# Fitting a nanobody to the rhodanese domain of DUSP6

This site on the rhodanese domain of human dual specificity protein phosphatase 6 (DUSP6) poses a mixed chemical problem. A binder must hydrogen-bond to an exposed strand, cover aromatic side chains and accommodate the charges around them. Every structure and binding effect described here is predicted by computation, not measured.

Target: GNERLLLMDCRPQELYESSHIESAINVAIPGIMLRRLQKGNLPVRALFTRGEDRDRFTRRCGTDTVVLYDESSSDWNENTGGESVLGLLLKKLKDEGCRAFYLEGGFSKFQAEFSLHCE

Starting nanobody: QVQLVESGGGLVQAGGSLRLSCAASGRDFIIILMAWFRRAPGKEREFVAAIRWSTGRTYYTDSVKGRFTISRDHAKNTVSLQMNSLRPEDTAVYYCAALFLDPLDPKILPSWGQGTRVTVSA

This is the structural model for those sequences.
Amino acid sequence: GNERLLLMDCRPQELYESSHIESAINVAIPGIMLRRLQKGNLPVRALFTRGEDRDRFTRRCGTDTVVLYDESSSDWNENTGGESVLGLLLKKLKDEGCRAFYLEGGFSKFQAEFSLHCE
Amino acid sequence: QVQLVESGGGLVQAGGSLRLSCAASGRDFIIILMAWFRRAPGKEREFVAAIRWSTGRTYYTDSVKGRFTISRDHAKNTVSLQMNSLRPEDTAVYYCAALFLDPLDPKILPSWGQGTRVTVSA
């Protein structure tokens, strides 16, 4: 069928506002919430600071494909995932029933090759 | 693994036209974006044009805007680049690139074709 993508930028808000992939929504994780996320006590929807983004995620996460990126992360897999912010989010999204993928090399690699697709 | 195969390159006089094509093939993939890059002799590879697969939104580098048109064929998983009003500075090897989803691998990275040569003579 027709594949719809929900791009999620998990970098700090300052970096997201400076530049991000077109149409991405920001999900910045404060350090104080990281332990709660690691323990599985915090749903992904609780991580959004803007209500509009949380509502968009909630409506679409079960039907759309979620694509995550951070600043520059490389190679993740289930055997080594879960130690990084990106890995924890990927695992949490999958546990909540979302199809989740990530961009190899993050925003840095994407911007270097596709800068015209950033806003 | 997705394979990208370019075609349509060749020798053409300045002011002429060429149409490049790139077909994506493989198992169980979904295309996110397809793009064309080019590398002139002695220069780094540079972005030319891209199309987001689901929406059809297009992007062009400034030097080709108005002269080149990127288009897609959903049924054939093919992207094309119509190149009009060609100039000698358009001479390069043109590479097809794609970002795609593989349901067995959460990692997204571009796939690249082997390239097709375009030579524009004065």

Residues are numbered sequentially along each chain, not by an antibody scheme. Initially, the binder's CDR3 loop pairs with the target backbone at Tyr102 and Glu104, CDR1 and the framework cover target Phe114, and CDR2 engages target Glu22. Each trial mutates the working design, meaning the best binder so far.

## Trial 1: Pro106Tyr and Ile108His

Both original CDR3 residues make backbone hydrogen bonds with target Tyr102. Binder Pro106 also rests on target Trp76, and Ile108 on target Val67, Phe101 and Leu103. Against the starting design, predicted binding is far worse. No reliable pose emerges. A polar histidine may suit that hydrophobic patch poorly, but the bulky tyrosine could also be responsible. Both are dropped.

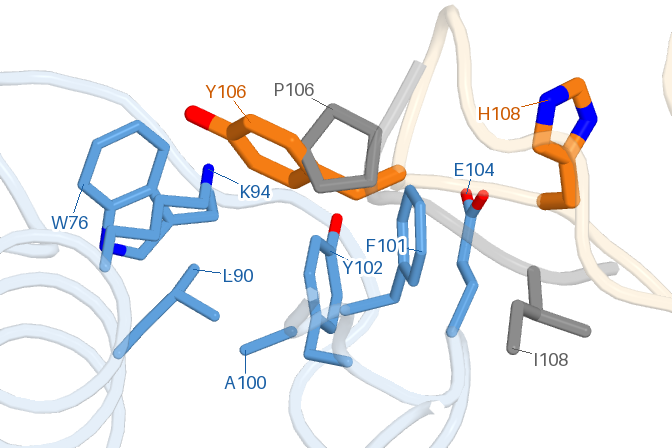
Pro106Tyr and Ile108His near target Trp76, Phe101 and Tyr102, with old side chains gray, new ones orange and target residues blue. The close-ups each come from a single predicted structure, whose polar contacts are dashed; the description keeps to bonds found in a majority of the models.

## Trial 2: Ile32Leu and Ile108Val

In CDR1, Ile32 touches target Leu5, while binder Ile108 sits against the target strand. The predicted consequence for complex formation is essentially nil. Leu32 still meets target Leu5, and the shorter Val108 keeps its backbone bonds but loses target Val67. These conservative mutations apparently preserve what matters, and the starting design stays.

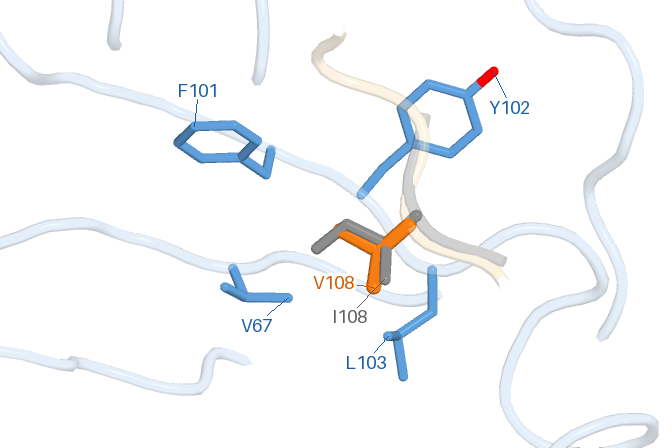
Ile108Val beside target Val67, Phe101, Tyr102 and Leu103.

## Trial 3: Ile108Val and Leu109Pro

Binder Leu109 lies against target Glu104, next to the strand contacts of Ile108. If both mutations are made, the binder is expected to bind slightly better. Pro109 retains the contact and Val108 the backbone bonds. Proline may stiffen the loop in its bound shape, although neither mutation is tested alone. Both enter the working design.

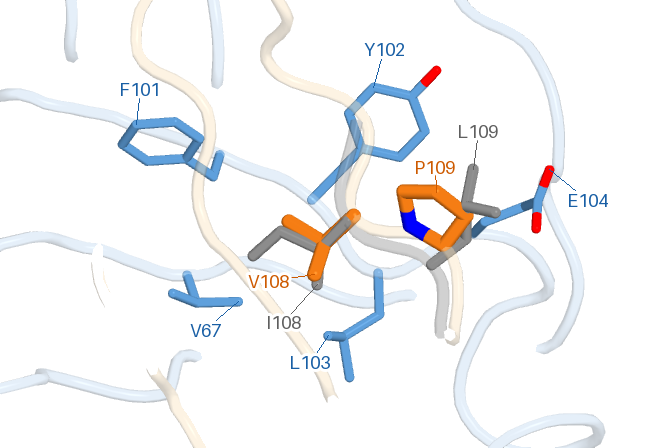
Ile108Val and Leu109Pro along target Phe101 to Glu104.

## Trial 4: Thr55Asp

Thr55, in CDR2, has no lasting contact with the target. Mutant and working design come out about equivalent in predicted binding. Aspartate finds no steady partner either, so its charge probably stays in solvent. Threonine remains.

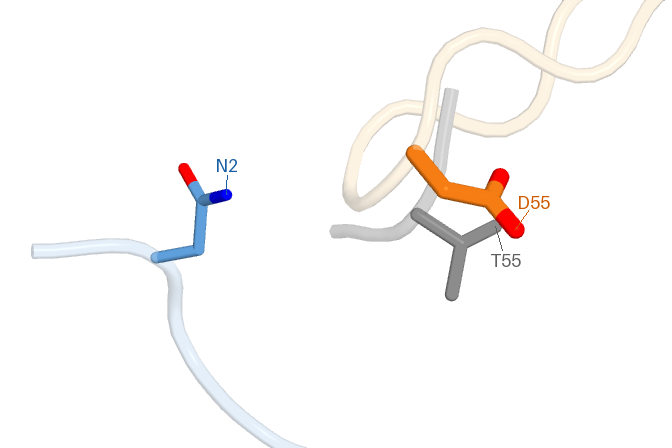
Thr55Asp with target Asn2.

## Trial 5: Ser54Leu, Val108Leu and Pro110Asp

Ser54 in CDR2 grazes target Asn2 and Glu3. In CDR3, Val108 holds the target strand and Pro110 touches target Lys109. The computed effect on binding is a large loss, with no dependable placement of the binder. Leucine may fit the strand less well than beta-branched valine or isoleucine, but the three effects cannot be separated. None is kept.

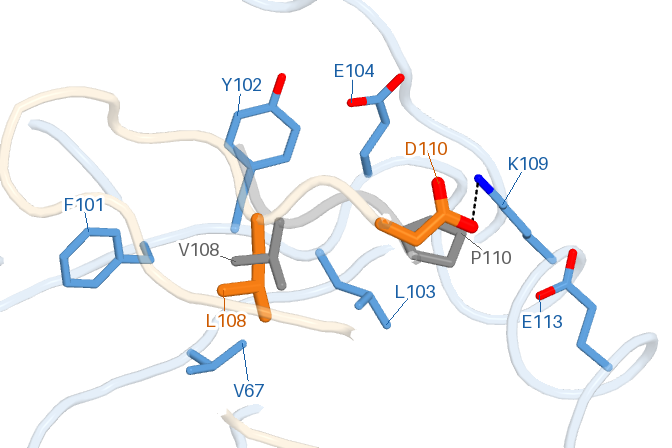
Val108Leu and Pro110Asp near target Val67, Leu103, Lys109 and Glu113.

## Trial 6: Leu33Ile, Asp105Glu and Pro109Ile

Leu33 in CDR1 contacts target Phe110 and Phe114. In CDR3, Asp105 skims target Phe101 and Pro109 meets target Glu104. With these mutations, the binder is expected to bind far worse. Its pose is too uncertain for contacts to explain why, and the working design stands.

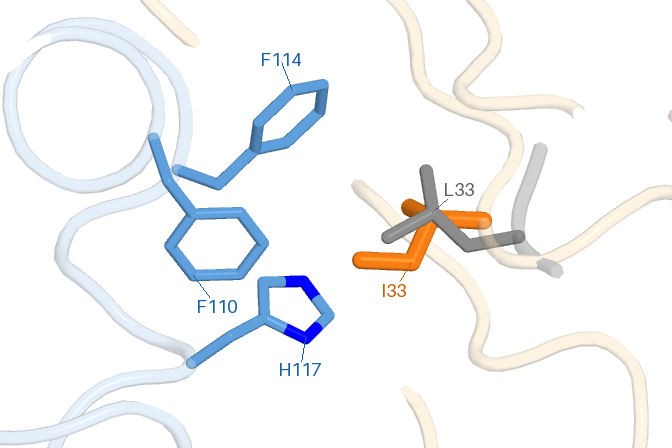
Leu33Ile among target Phe110, Phe114 and His117.

## Trial 7: Leu33Glu and Pro103Glu

Glutamates replace binder Leu33, on the target's helical phenylalanines, and CDR3's Pro103, which brushes target Phe101. Relative to the working design, modelled binding is worse. The binder docks differently: Glu33 hydrogen-bonds to the backbone of target Gly31 and Ile32, and Glu103 makes a backbone hydrogen bond to target Arg35. Because the pose changes, this says little about either glutamate at the original site. The pair is set aside.

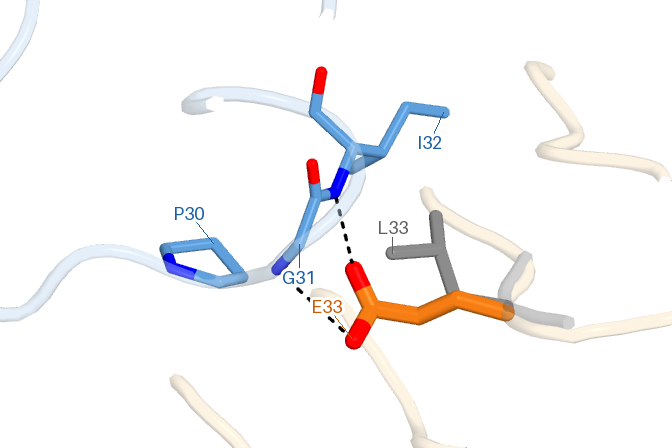
Leu33Glu near target Pro30, Gly31 and Ile32, with the old binder laid onto the new pose.

## Trial 8: Pro103Glu and Pro109Val

Two CDR3 prolines go, one at the fringe of target Phe101 and one against target Glu104. The predicted result is a large loss of binding, with no trustworthy pose. Removing both backbone restraints may leave the loop too flexible. Neither mutation is adopted.

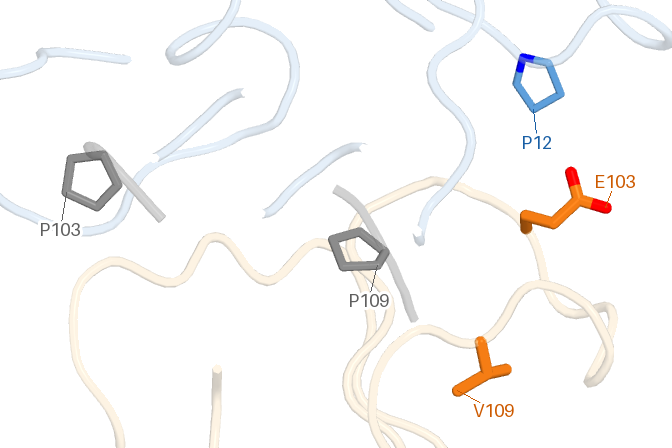
Pro103Glu and Pro109Val with target Pro12, the old binder overlaid on the new pose.

## Trial 9: Ile30Lys and Lys107Leu

Ile30 in CDR1 touches target Glu3. Lys107 in CDR3 forms a salt bridge with target Asp75 and lies along target Tyr102 and Glu104. If both are mutated, binding is predicted to be far worse. No convincing complex forms in the model. Losing a positive charge between acidic residues is a plausible cause, though Lys30 may contribute. Both are discarded.

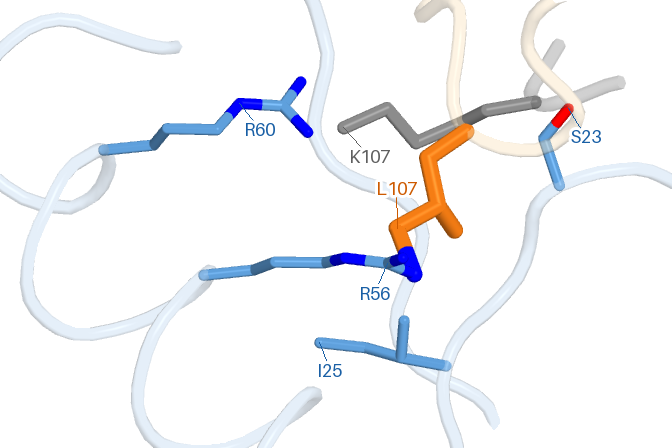
Lys107Leu near target Ser23, Ile25, Arg56 and Arg60, the old binder superimposed on the new pose.

## Trial 10: Pro110Leu

Pro110, late in CDR3, rests on target Lys109. Compared with the working design, predicted binding is far better. Leu110 reaches target Glu113 and Phe114, and binder Ala35 and Phe47 also close in on that phenylalanine. The likely benefit is a fuller hydrophobic enclosure of its ring. This mutation joins the working design.

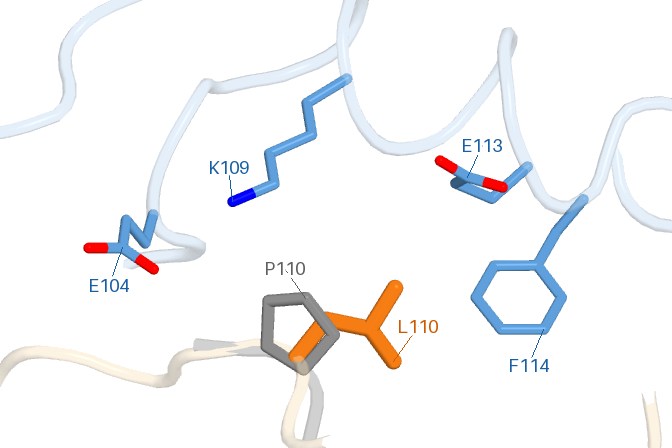
Pro110Leu beside target Lys109, Glu113 and Phe114.

## Trial 11: Leu33Pro

Binder Leu33 now contacts only target Phe114. The modelled consequence of proline is a loss of binding. Pro33 touches target Phe110, Phe114 and His117, but neighboring CDR1 contacts rearrange, with binder Ile31 replacing Ile32 on target Leu5. Proline may distort the loop at a cost the added contacts do not repay, and it is rejected.

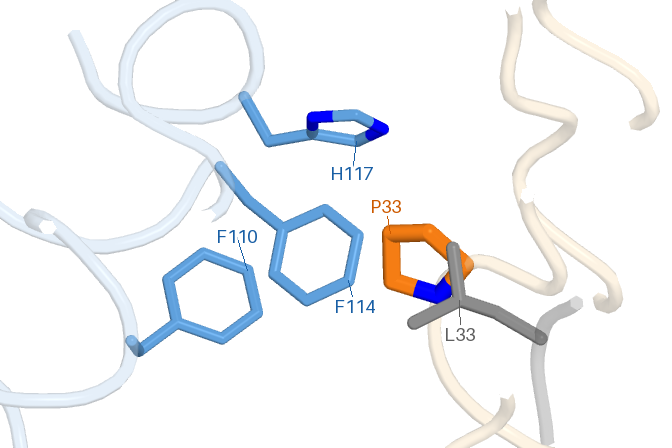
Leu33Pro with target Phe110, Phe114 and His117.

## Trial 12: Ala35Met

Ala35, at the end of CDR1, touches target Phe114. If it becomes methionine, the binder is expected to bind worse. Met35 reaches the same ring, but binder Leu33 and Phe47 lose it, suggesting that the larger side chain crowds out its neighbors. Alanine stays.

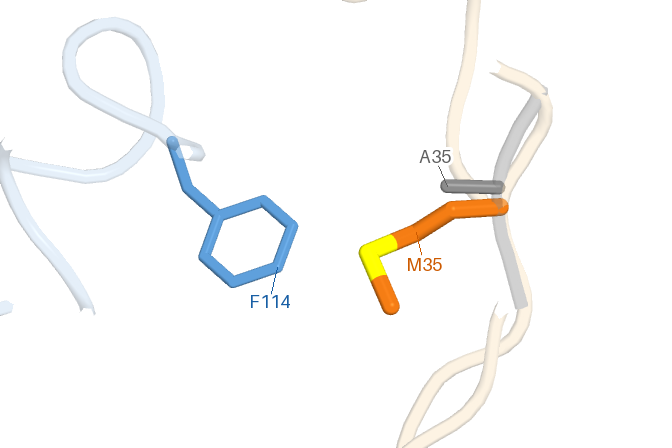
Ala35Met next to target Phe114.

## Trial 13: Ile30Asn, Ala35Ile and Pro106Ile

Binder Ile30 meets target Glu3, Ala35 meets target Phe114, and Pro106 meets target Trp76 and Tyr102. Against the working design, computed binding is far worse, and the pose is unresolved. Crowding at position 35 would agree with the methionine result, but no single cause is established. All three are dropped.

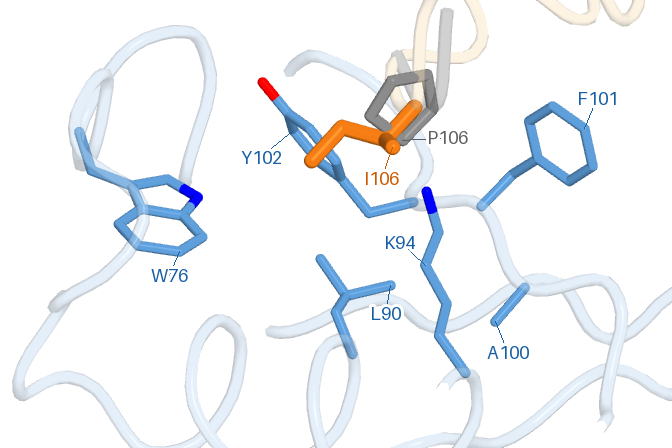
Pro106Ile near target Trp76, Lys94 and Tyr102.

## Trial 14: Pro103Glu

Binder Pro103, in marginal contact with target Phe101, now changes alone. The prediction shows no real difference in binding. Glu103 only grazes target Arg99 and Phe101, so it seems tolerated without adding much. The working design is unchanged.

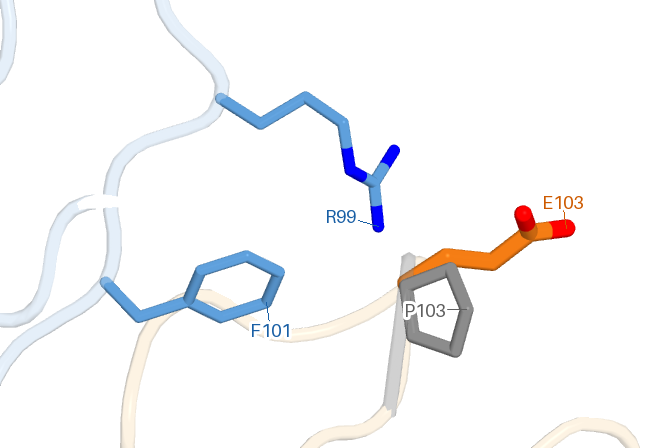
Pro103Glu beside target Arg99 and Phe101.

## Trial 15: Leu33Glu

Binder Leu33 lies against target Phe114. If glutamate alone is introduced, binding is predicted to be better. Glu33 hydrogen-bonds to target His117, which suggests that this position can profit from a polar partner at the aromatic patch's edge. Unlike in trial 7, the binder stays at its site, perhaps because Leu110 anchors it or because Pro103 is retained. Glu33 is carried forward.

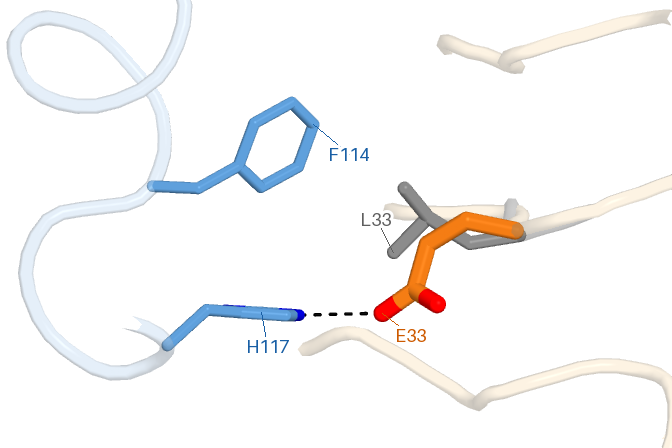
Leu33Glu with target Phe114 and His117.

## Trial 16: Arg57Lys, Pro103Glu and Pro106Asn

Arg57 in CDR2 forms a salt bridge with target Glu22. Binder Pro103 brushes target Phe101, and Pro106 rests on target Trp76 and Tyr102. Versus the working design, predicted binding is slightly better. Lys57 keeps the bridge, Glu103 gains one with target Arg99, and Asn106 hydrogen-bonds to target Lys94 while preserving the backbone pairing. Binder Lys107 loses its bridge to target Asp75, which may offset part of the gain. All three are kept, and none can be credited individually.

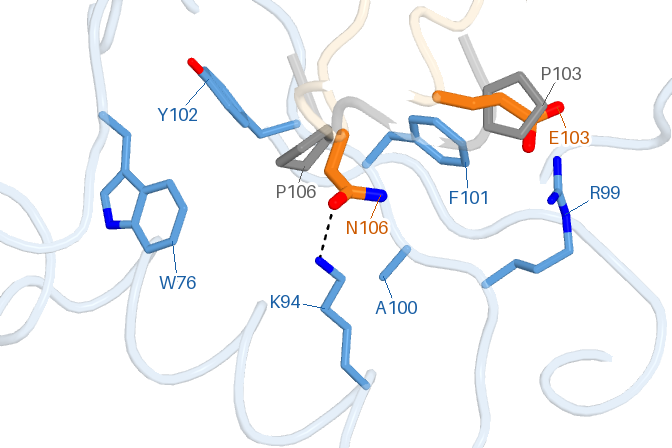
Pro106Asn and Pro103Glu near target Trp76, Lys94, Arg99 and Tyr102.

## The final design and what the target wants

The design from trial 16 is the best overall, with predicted binding far better than at the start. It carries Leu33Glu, Arg57Lys, Pro103Glu, Pro106Asn, Ile108Val, Leu109Pro and Pro110Leu, and its interface is modelled with confidence.

Final nanobody: QVQLVESGGGLVQAGGSLRLSCAASGRDFIIIEMAWFRRAPGKEREFVAAIRWSTGKTYYTDSVKGRFTISRDHAKNTVSLQMNSLRPEDTAVYYCAALFLDELDNKVPLSWGQGTRVTVSA

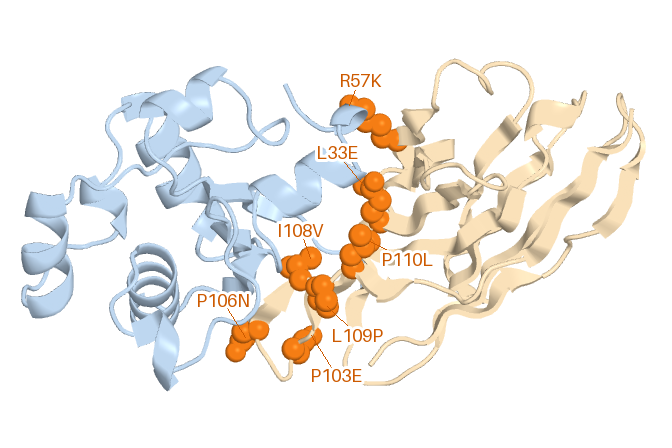
The final complex, with the target pale blue, the binder pale orange and side chains that differ from the start as orange spheres.

The predictions favor a CDR3 whose backbone pairs with target Tyr102 and Glu104 through binder positions 106 and 108. Valine or isoleucine suits 108, and proline or asparagine suits 106. The best design also has lysine at 107, bridging to target Glu104, and proline at 109.

They also favor a hydrophobic enclosure for target Phe114, built from binder Phe37, Phe47, Leu99 and Leu110, the last giving the largest predicted gain from one mutation. Binder position 35 is best left small.

Around this core, the preference is for matched polar groups. Binder Glu33 pairs with target His117, a benefit predicted in isolation. Binder Arg52, Lys57 and Tyr59 surround target Glu22, binder Arg45 meets target Glu113, and binder Glu103 meets target Arg99.

The predictions argue against proline at binder position 33 and bulk at 35. Histidine or leucine at 108, large hydrophobic residues at 106, and replacing Ile30, Lys107 or Pro109 also deserve caution, although those appear only within unfavorable combinations.